# Side-chain swaps in a nanobody against a Helicobacter DUF2018 protein

The target is a DUF2018 domain-containing protein from an unclassified Helicobacter.

Target sequence: MDIFDELFSSEPMEHLVKILQNASPRAIQNTLDVFFSEYAALSILVEENNLEDKILESKSNDKVKTFKQDLAIRLMSDILSQGD

Starting nanobody, numbered sequentially along the chain: QVQLVESGGGVVQTGDSLMLSCTVSGHTDNIIIVGWFRQTPRKQREFVAAITGFTGTLIYGNSVKGRFTVSRDNAKNMVYLRMNSLKPEDTAVYFCAVQQDTDDPDDPGSTSSYWGQGTQVTVSS

The two are predicted to dock like this:
């Protein structure tokens, strides 16, 4: 049974939590390192362009909620590609 | 609130290619992911492939990886499944499905799923 067979049975964040509970520490570390590097690079660009106030405004955007669920699926995919 | 219509199914030979299409209509805001599942009478529904709404993350089931490709055309509200190197075990009813954020402030992260009626793909030897 593929782990993704149940992908639509519940929220993506719930699936991600289950995957994290069963993933190797190495797979988790590698995946988070990539994501934190991307987050850090974005944060530096925001600071360099004085866009901090724009972030506050953007957090109220309805698309942020949906985008977070999309990112959860990306994390699932990244973790599983390492620990088949 | 979302309607899904699959098309492109049919009878083909082992080794053939086939492309399925899914028209997504209705209230299409806040779509997290659109994908394909397949069902035979003797097995539980199996995930085939999907593409996410914002990042475009592509996910493939292990049995189809390398043979199938999922893609989308946002201008036409269409999602496609190109199936190459088809095998008899790919015979199934193929369903398009969507998972959408419900936009409920009292239940953050809650989602709804919508399914098409399915299209039959039959691969003969």
């Amino acid at each position: 049974m593929d782990i993704f067979d149940e992908l639509f049975s519940s929220e993506p964040m719930e699936h991600l939590v289950k995957i994290l509970q069963n993933a190797s520490p190495r797979a988790i570390q590698n995946t988070l390192d990539v994501f934190f590097s991307e987050y850090a690079a974005l944060s530096i660009l925001v600071e360099e362009n004085n866009l901090e106030d724009k972030i506050l405004e953007s957090k109220s955007n309805d698309k942020v909620k949906t985008f977070k669920q999309d990112l959860a699926i990306r994390l699932m995919s990244d973790i599983l590609s390492q620990g088949d | 609130q979302v309607q899904l219509v699959e098309s492109g199914g049919g009878v083909v030979q082992t080794g053939d290619s086939l492309m399925l299409s899914c028209t997504v209509s209705g209230h299409t805001d806040n779509i997290i992911i659109v994908g394909w599942f397949r069902q035979t009478p003797r097995k539980q529904r199996e995930f085939v492939a999907a593409i996410t709404g914002f990042t475009g993350t592509l996910i493939y089931g292990n049995s189809v990886k390398g043979r199938f490709t999922v893609s989308r055309d946002n201008a036409k509200n269409m999602v496609y499944l190109r199936m190459n190197s088809l095998k008899p075990e790919d015979t199934a009813v193929y369903f398009c499905a969507v998972q959408q954020d419900t936009d409920d402030p009292d239940d953050p992260g809650s989602t709804s799923s919508y399914w098409g009626q399915g299209t039959q793909v039959t691969v003969s030897s």

All structures and outcomes are computed predictions rather than measurements.

## 1. Leu58Phe and Gln99Asn

The binder's Leu58, in CDR2, grazes the target's Ser77. Gln99, in CDR3, rests against the target's Phe8 and Pro12 and hydrogen-bonds to the Ser10 backbone. With Leu58Phe and Gln99Asn, the variant is predicted to bind more loosely than the starting sequence, which remains the working design. It has no reliable modelled pose. Asparagine may fall short of glutamine's partners, although the added ring could also be responsible.

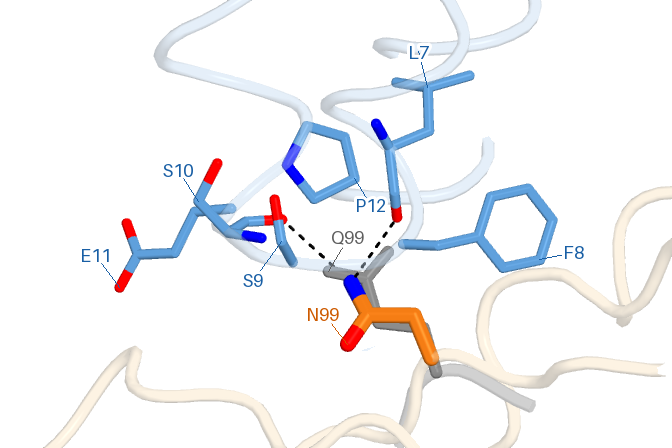
Gln99Asn beside target residues Leu7 to Pro12, with the old side chain gray, the new one orange and the target's residues blue. In every panel, a dashed line is a polar contact in that particular model; the text follows the consensus of the predictions, so the two can differ.

## 2. Ile31Leu and Asp104Asn

Ile31 in the binder's CDR1 and Asp104 in its CDR3 only brush the target's Thr66 and Lys65, respectively. Swapping them for leucine and asparagine is predicted to leave binding about the same, and neither swap is kept. Both contacts stay faint, suggesting that these peripheral positions tolerate conservative changes.

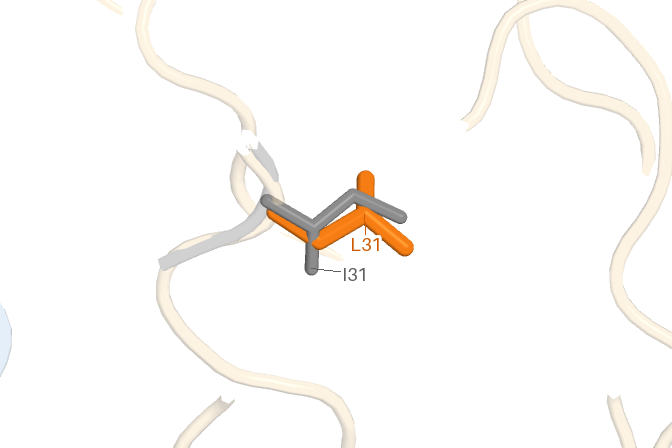
Ile31Leu, with no target residue near enough to be drawn.

## 3. Thr57Trp and Gly109His

The binder's Thr57 (CDR2) lies against the target's Arg74, while Gly109 (CDR3) skims the target's Glu11, Lys65 and Gln69. The Thr57Trp, Gly109His variant is expected to engage the target less strongly than the working design and is discarded. Its placement is uncertain. Either ring might crowd a site previously occupied by a small residue.

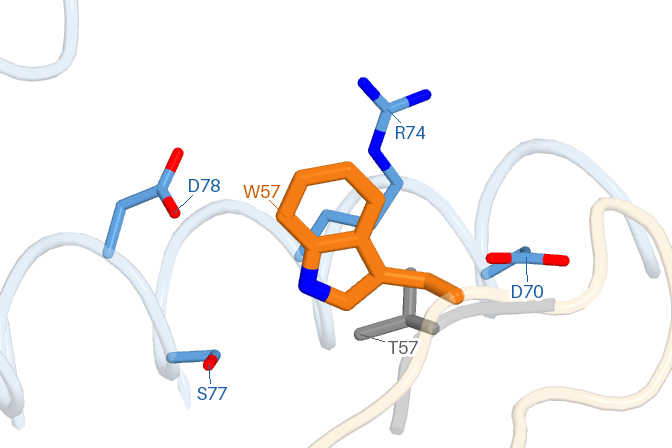
Thr57Trp near the target's Asp70, Arg74, Ser77 and Asp78.

## 4. Asp101Ser and Thr102Ser

In CDR3, Asp101 forms a salt bridge with the target's Lys65 and presses against both it and Thr66, whereas Thr102 makes no lasting contact. With serine at both positions, predicted association is favored, and this variant becomes the working design.

Ser101 hydrogen-bonds to the target's Thr66, and the Ser102 backbone to Lys65. The binder's Asp103 also no longer sits close to the like-charged Asp62 of the target. New hydrogen bonds and reduced repulsion plausibly outweigh the lost salt bridge, though neither swap can be credited alone.

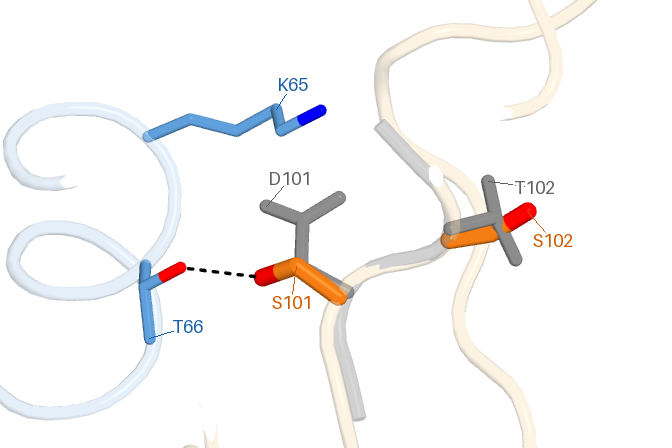
Asp101Ser and Thr102Ser beside the target's Lys65 and Thr66.

## 5. Thr52His and Leu58Trp

Thr52 in CDR2 hydrogen-bonds to the target's Asp70 and nestles against it and Ile73 on the same helix. The binder's Leu58 only grazes the target's Ser77. Thr52His with Leu58Trp gives a far looser predicted binder, and the working design stands. No dependable pose emerges. Histidine may fit poorly where a compact hydroxyl-bearing residue sat, but tryptophan's bulk is another candidate.

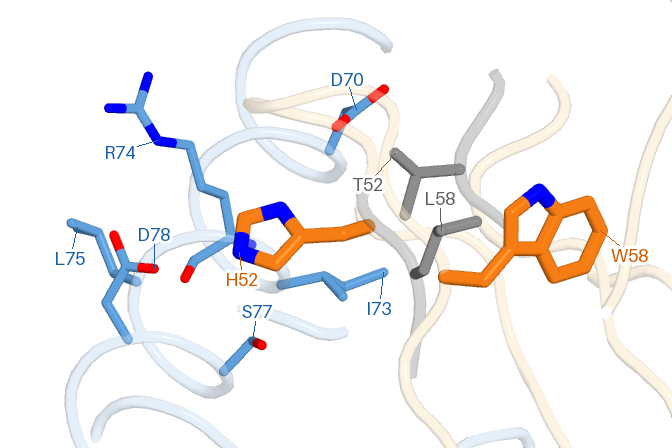
Thr52His and Leu58Trp, laid onto the earlier design's pose, near the target's Asp70, Ile73, Arg74 and Ser77.

## 6. Phe54Ser and Ser110Arg

The ring of Phe54 (CDR2) covers the target's Lys63, Thr66 and Phe67, and its backbone hydrogen-bonds to Asp70. Ser110 (CDR3) has only marginal contact with the target's Glu11. Phe54Ser with Ser110Arg is predicted to reduce binding sharply, so both are dropped. The variant cannot be placed with confidence. Serine presumably cannot replace the ring's broad nonpolar surface, though the arginine may contribute too.

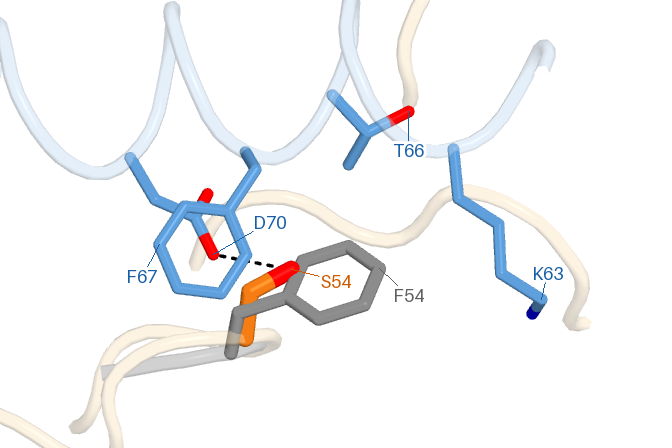
Phe54Ser facing the target's Lys63, Thr66, Phe67 and Asp70.

## 7. Ile33His and Ser102His

Ile33 in CDR1 contacts the target's Phe8 and Ile73, and Ser102 in CDR3 bonds through its backbone to the target's Lys65. The variant with histidine at both positions is computed to engage far less strongly than the working design and is set aside. Its pose is unresolved. A polar ring may be ill-suited to the hydrophobic surroundings of position 33, or may disturb the loop at 102.

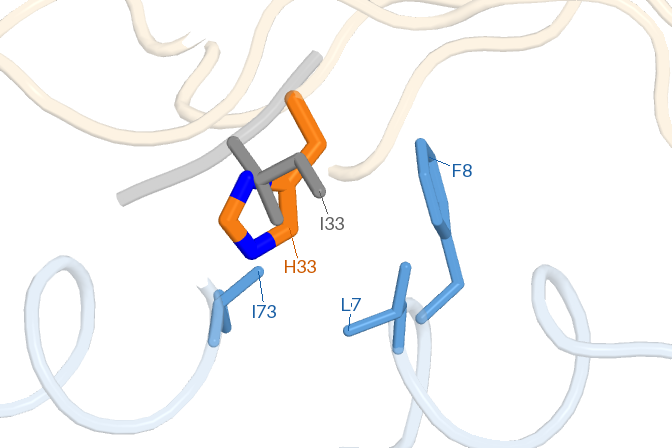
Ile33His near the target's Leu7, Phe8 and Ile73.

## 8. Ile33Ala and Ser110Ala

Here alanine replaces both the binder's Ile33, which touches the target's Phe8 and Ile73, and its Ser110, at the fringe of the target's Glu11. Predicted association is favored over the working design, and both swaps are carried forward.

Ala33 keeps Phe8 but gives up Ile73, while Ala110 brushes Glu11 and Gln69. The binder's Gly109 gains a backbone hydrogen bond to the target's Gln69. Against this, framework Trp115 leaves the target's Phe8, and the binder's Asp107 approaches the like-charged Glu11. Smaller side chains may let CDR3 settle differently, but the mixed contact changes do not fully explain the gain.

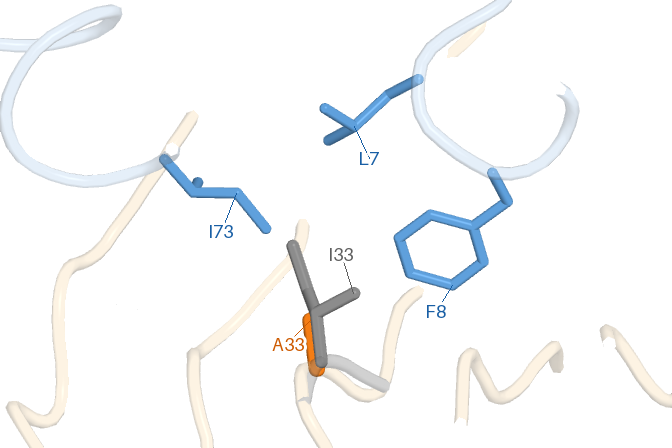
Ile33Ala near the target's Leu7, Phe8 and Ile73.

## 9. Gln99Leu

Gln99 in CDR3 now leans on the target's Phe8 and hydrogen-bonds to the backbone of Ser10, in a target loop. Gln99Leu yields a binder predicted to be about as tight as the working design, so glutamine stays. Leucine loses the hydrogen bond but contacts both Phe8 and Pro12. Nonpolar packing apparently compensates for the polar interaction.

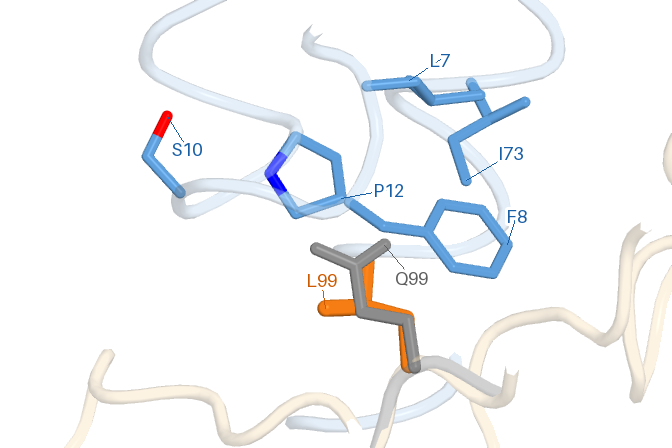
Gln99Leu among the target's Leu7, Phe8, Ser10, Pro12 and Ile73.

## 10. Thr52Ile and Ala97Val

The binder's Thr52 hydrogen-bonds to the target's Asp70 and touches Ile73, while Ala97 (CDR3) sits against the target's Phe8. Thr52Ile with Ala97Val is predicted to weaken binding greatly and is not retained. No trustworthy pose is obtained. Isoleucine has no hydroxyl to offer Asp70 and, like the earlier histidine, is larger than threonine. Valine might also crowd Phe8.

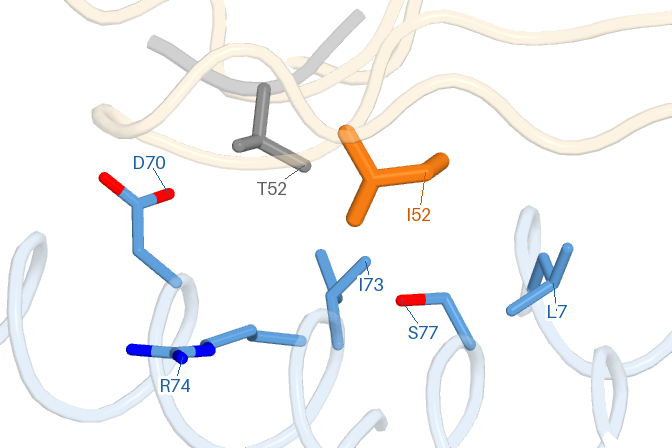
Thr52Ile near the target's Leu7, Asp70, Ile73, Arg74 and Ser77.

## 11. Asn30Thr and Thr57Val

Asn30 (CDR1) touches and hydrogen-bonds to the target's Thr66, and Thr57 (CDR2) rests on the target's Arg74. The Asn30Thr, Thr57Val variant is expected to engage less strongly, leaving the working design unchanged.

Thr30 hardly reaches Thr66, whereas Val57 preserves the Arg74 contact. The binder's Ile32 and Thr111 pick up the target's Asp70 and Pro12, respectively, but its Ile59 loses the target's Ile73. The missing hydrogen bond at position 30 is a plausible cause, although valine is not excluded.

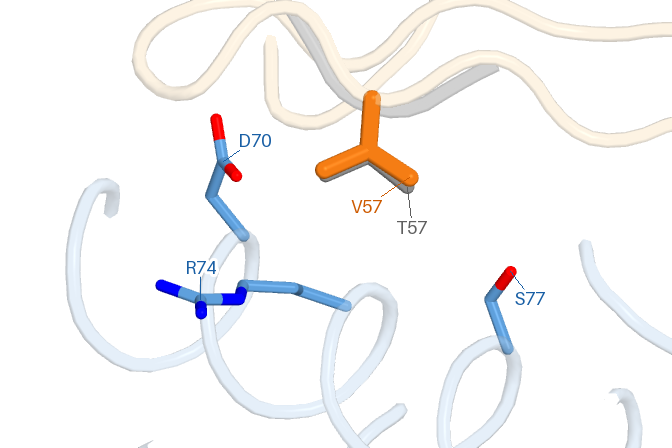
Thr57Val near the target's Asp70, Arg74 and Ser77.

## 12. Ile32Phe and Gly109Leu

Ile32 (CDR1) lies against the target's Gln69, to which Gly109 (CDR3) makes a backbone hydrogen bond. With Ile32Phe and Gly109Leu, predicted association is disfavored relative to the working design, and neither swap is adopted.

Phe32 spreads over the target's Pro12, Thr66, Gln69 and Ile73, and Leu109 keeps the backbone bond. Among other shifts, the binder's Phe54 exchanges the target's Lys63 for Asp70. This broader contact does not explain the decline, which might reflect crowding or the loss of glycine's flexibility.

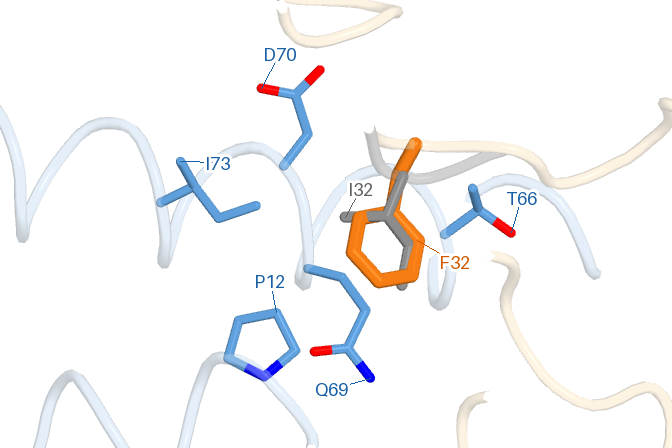
Ile32Phe among the target's Pro12, Thr66, Gln69, Asp70 and Ile73.

## 13. Gly53Ser

Gly53 in CDR2 hydrogen-bonds through its backbone to the target's Asp70. Gly53Ser gives a tighter predicted binder and becomes the working design.

Serine preserves that bond, while the binder's Phe54 gains packing against the target's Asp70 and its Thr55 trades the target's Phe67 for Arg74. Farther away, framework Phe37 loses the target's Asp5, and Ser113 in CDR3 loses its bond to the target's Phe8 backbone. The gain belongs to this swap alone, perhaps because serine restricts the loop to a shape that suits Asp70.

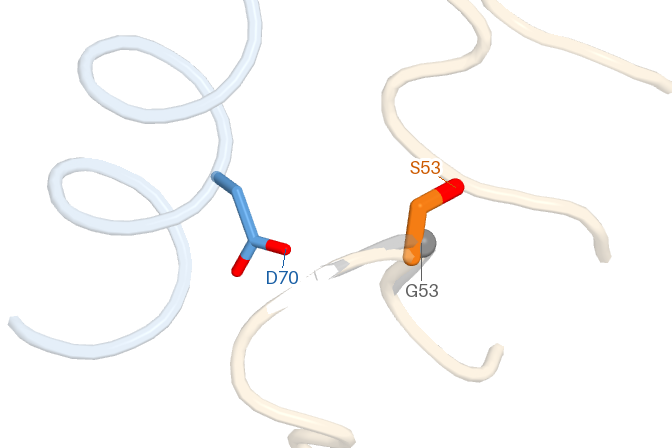
Gly53Ser beside the target's Asp70.

## 14. Ile32Lys and Phe54Ser

The binder's Ile32 now touches the target's Thr66 and Gln69, and its Phe54 spans the target's Lys63, Thr66, Phe67 and Asp70. Ile32Lys with Phe54Ser is predicted to reduce binding severely, and the pair is abandoned. No convincing pose is found. This echoes the earlier Phe54Ser variant and suggests the ring matters, although placing a charge at position 32 could also be costly.

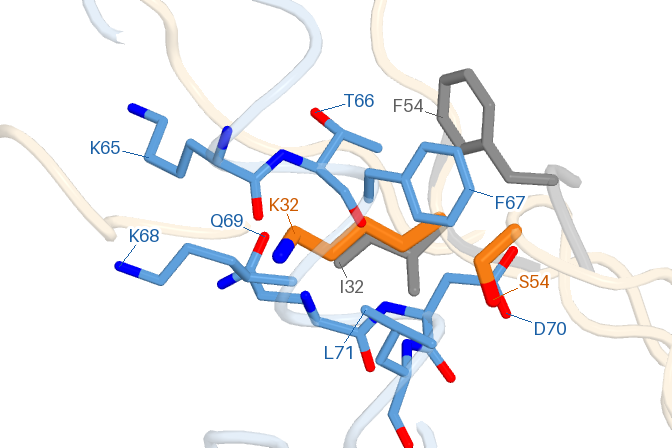
Phe54Ser and Ile32Lys, laid onto the earlier design's pose, along target residues Lys65 to Leu71.

## 15. Phe54Arg and Asp103Ala

Arginine replaces the binder's Phe54 on the same helical patch, and alanine replaces Asp103 (CDR3), which only skims the target's Lys65. This variant is computed to engage far less strongly than the working design, which is retained.

Arg54 keeps the target's Phe67 and Asp70, including the backbone bond, but loses Lys63 and Thr66. Ala103 remains peripheral, and the binder's Ser113 regains its bond to the target's Phe8. Lost ring packing would fit both this and the serine variants, though none isolates position 54.

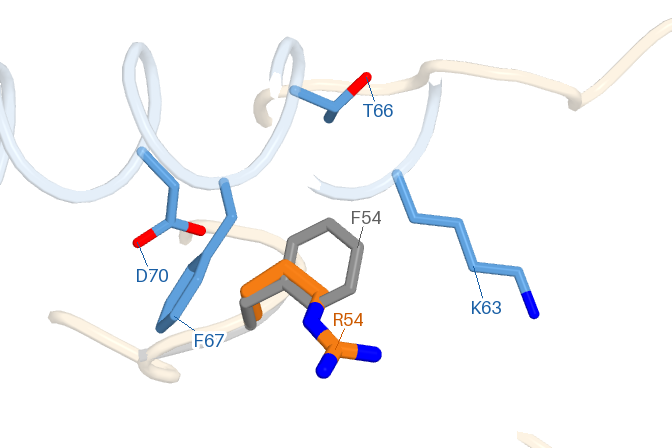
Phe54Arg facing the target's Lys63, Thr66, Phe67 and Asp70.

## 16. Ile32Trp and Ser113Asp

The binder's Ile32 contacts the target's Thr66 and Gln69, while Ser113 (CDR3) lightly touches the target's Phe8. With Ile32Trp and Ser113Asp, predicted association is strongly disfavored, and the working design stands.

Trp32 additionally reaches the target's Pro12, and Asp113 stays at the edge of Phe8. Despite some new contacts elsewhere, the binder's Phe47, Ala50 and Thr55 lose the target's Leu7, Phe8 and Leu71, respectively. The large ring may displace the binder, or aspartate may be unwelcome beside a hydrophobic patch.

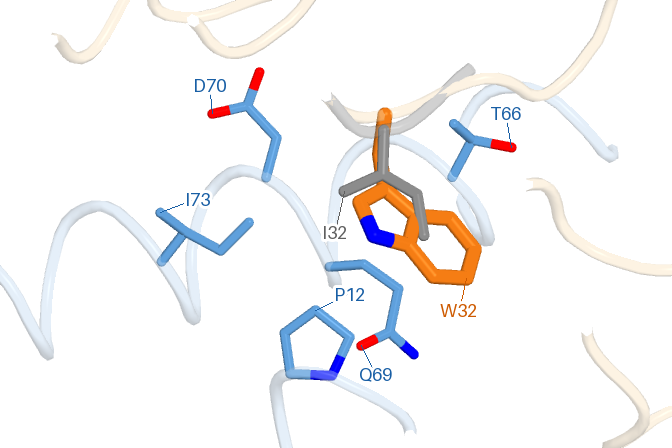
Ile32Trp among the target's Pro12, Thr66, Gln69, Asp70 and Ile73.

## The resulting design and what the target favors

The best design is variant 13, carrying Ile33Ala, Gly53Ser, Asp101Ser, Thr102Ser and Ser110Ala. It is predicted to bind far better than the starting nanobody, with moderate confidence in the modelled interface.

Final sequence: QVQLVESGGGVVQTGDSLMLSCTVSGHTDNIIAVGWFRQTPRKQREFVAAITSFTGTLIYGNSVKGRFTVSRDNAKNMVYLRMNSLKPEDTAVYFCAVQQSSDDPDDPGATSSYWGQGTQVTVSS

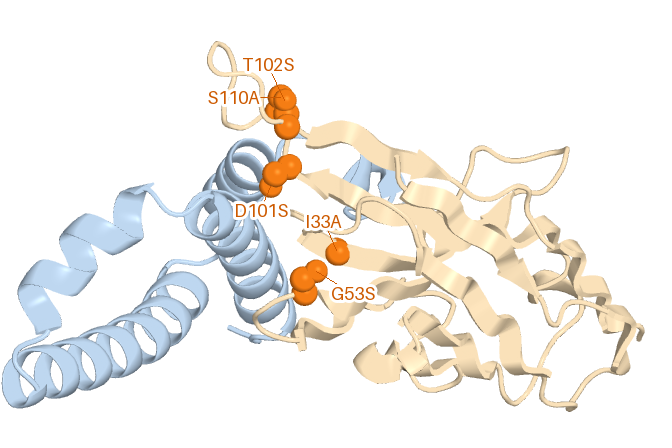
The whole final complex, with the target pale blue, the binder pale orange and side chains that differ from the start as orange spheres.

The predictions favor a binder that holds two regions. On the target's helix, Asp70 takes hydrogen bonds from the binder's Thr52, Ser53, Phe54 and Thr55, so small hydroxyl-bearing residues flanking an aromatic ring at 54 appear well suited. Nearby, the target's Lys65, Thr66 and Gln69 accept neutral polar partners in the binder's Asn30, Ser101 and Ser102 and its Gly109 backbone.

Near the target's N-terminus, Phe4, Leu7 and Phe8 call for nonpolar surfaces, supplied by framework Phe37 and Phe47, by Ile59, and by alanines at binder positions 33, 50 and 97. Binder position 99 accepts glutamine or leucine.

The predictions discourage removing the binder's ring at 54, replacing Thr52 with larger residues, putting aromatics or lysine at 32, and adding bulk at 58 or 109. These cautions all come from paired swaps, so each remains an inference. Overall, the modelled interface favors compact side chains around its existing aromatic contacts.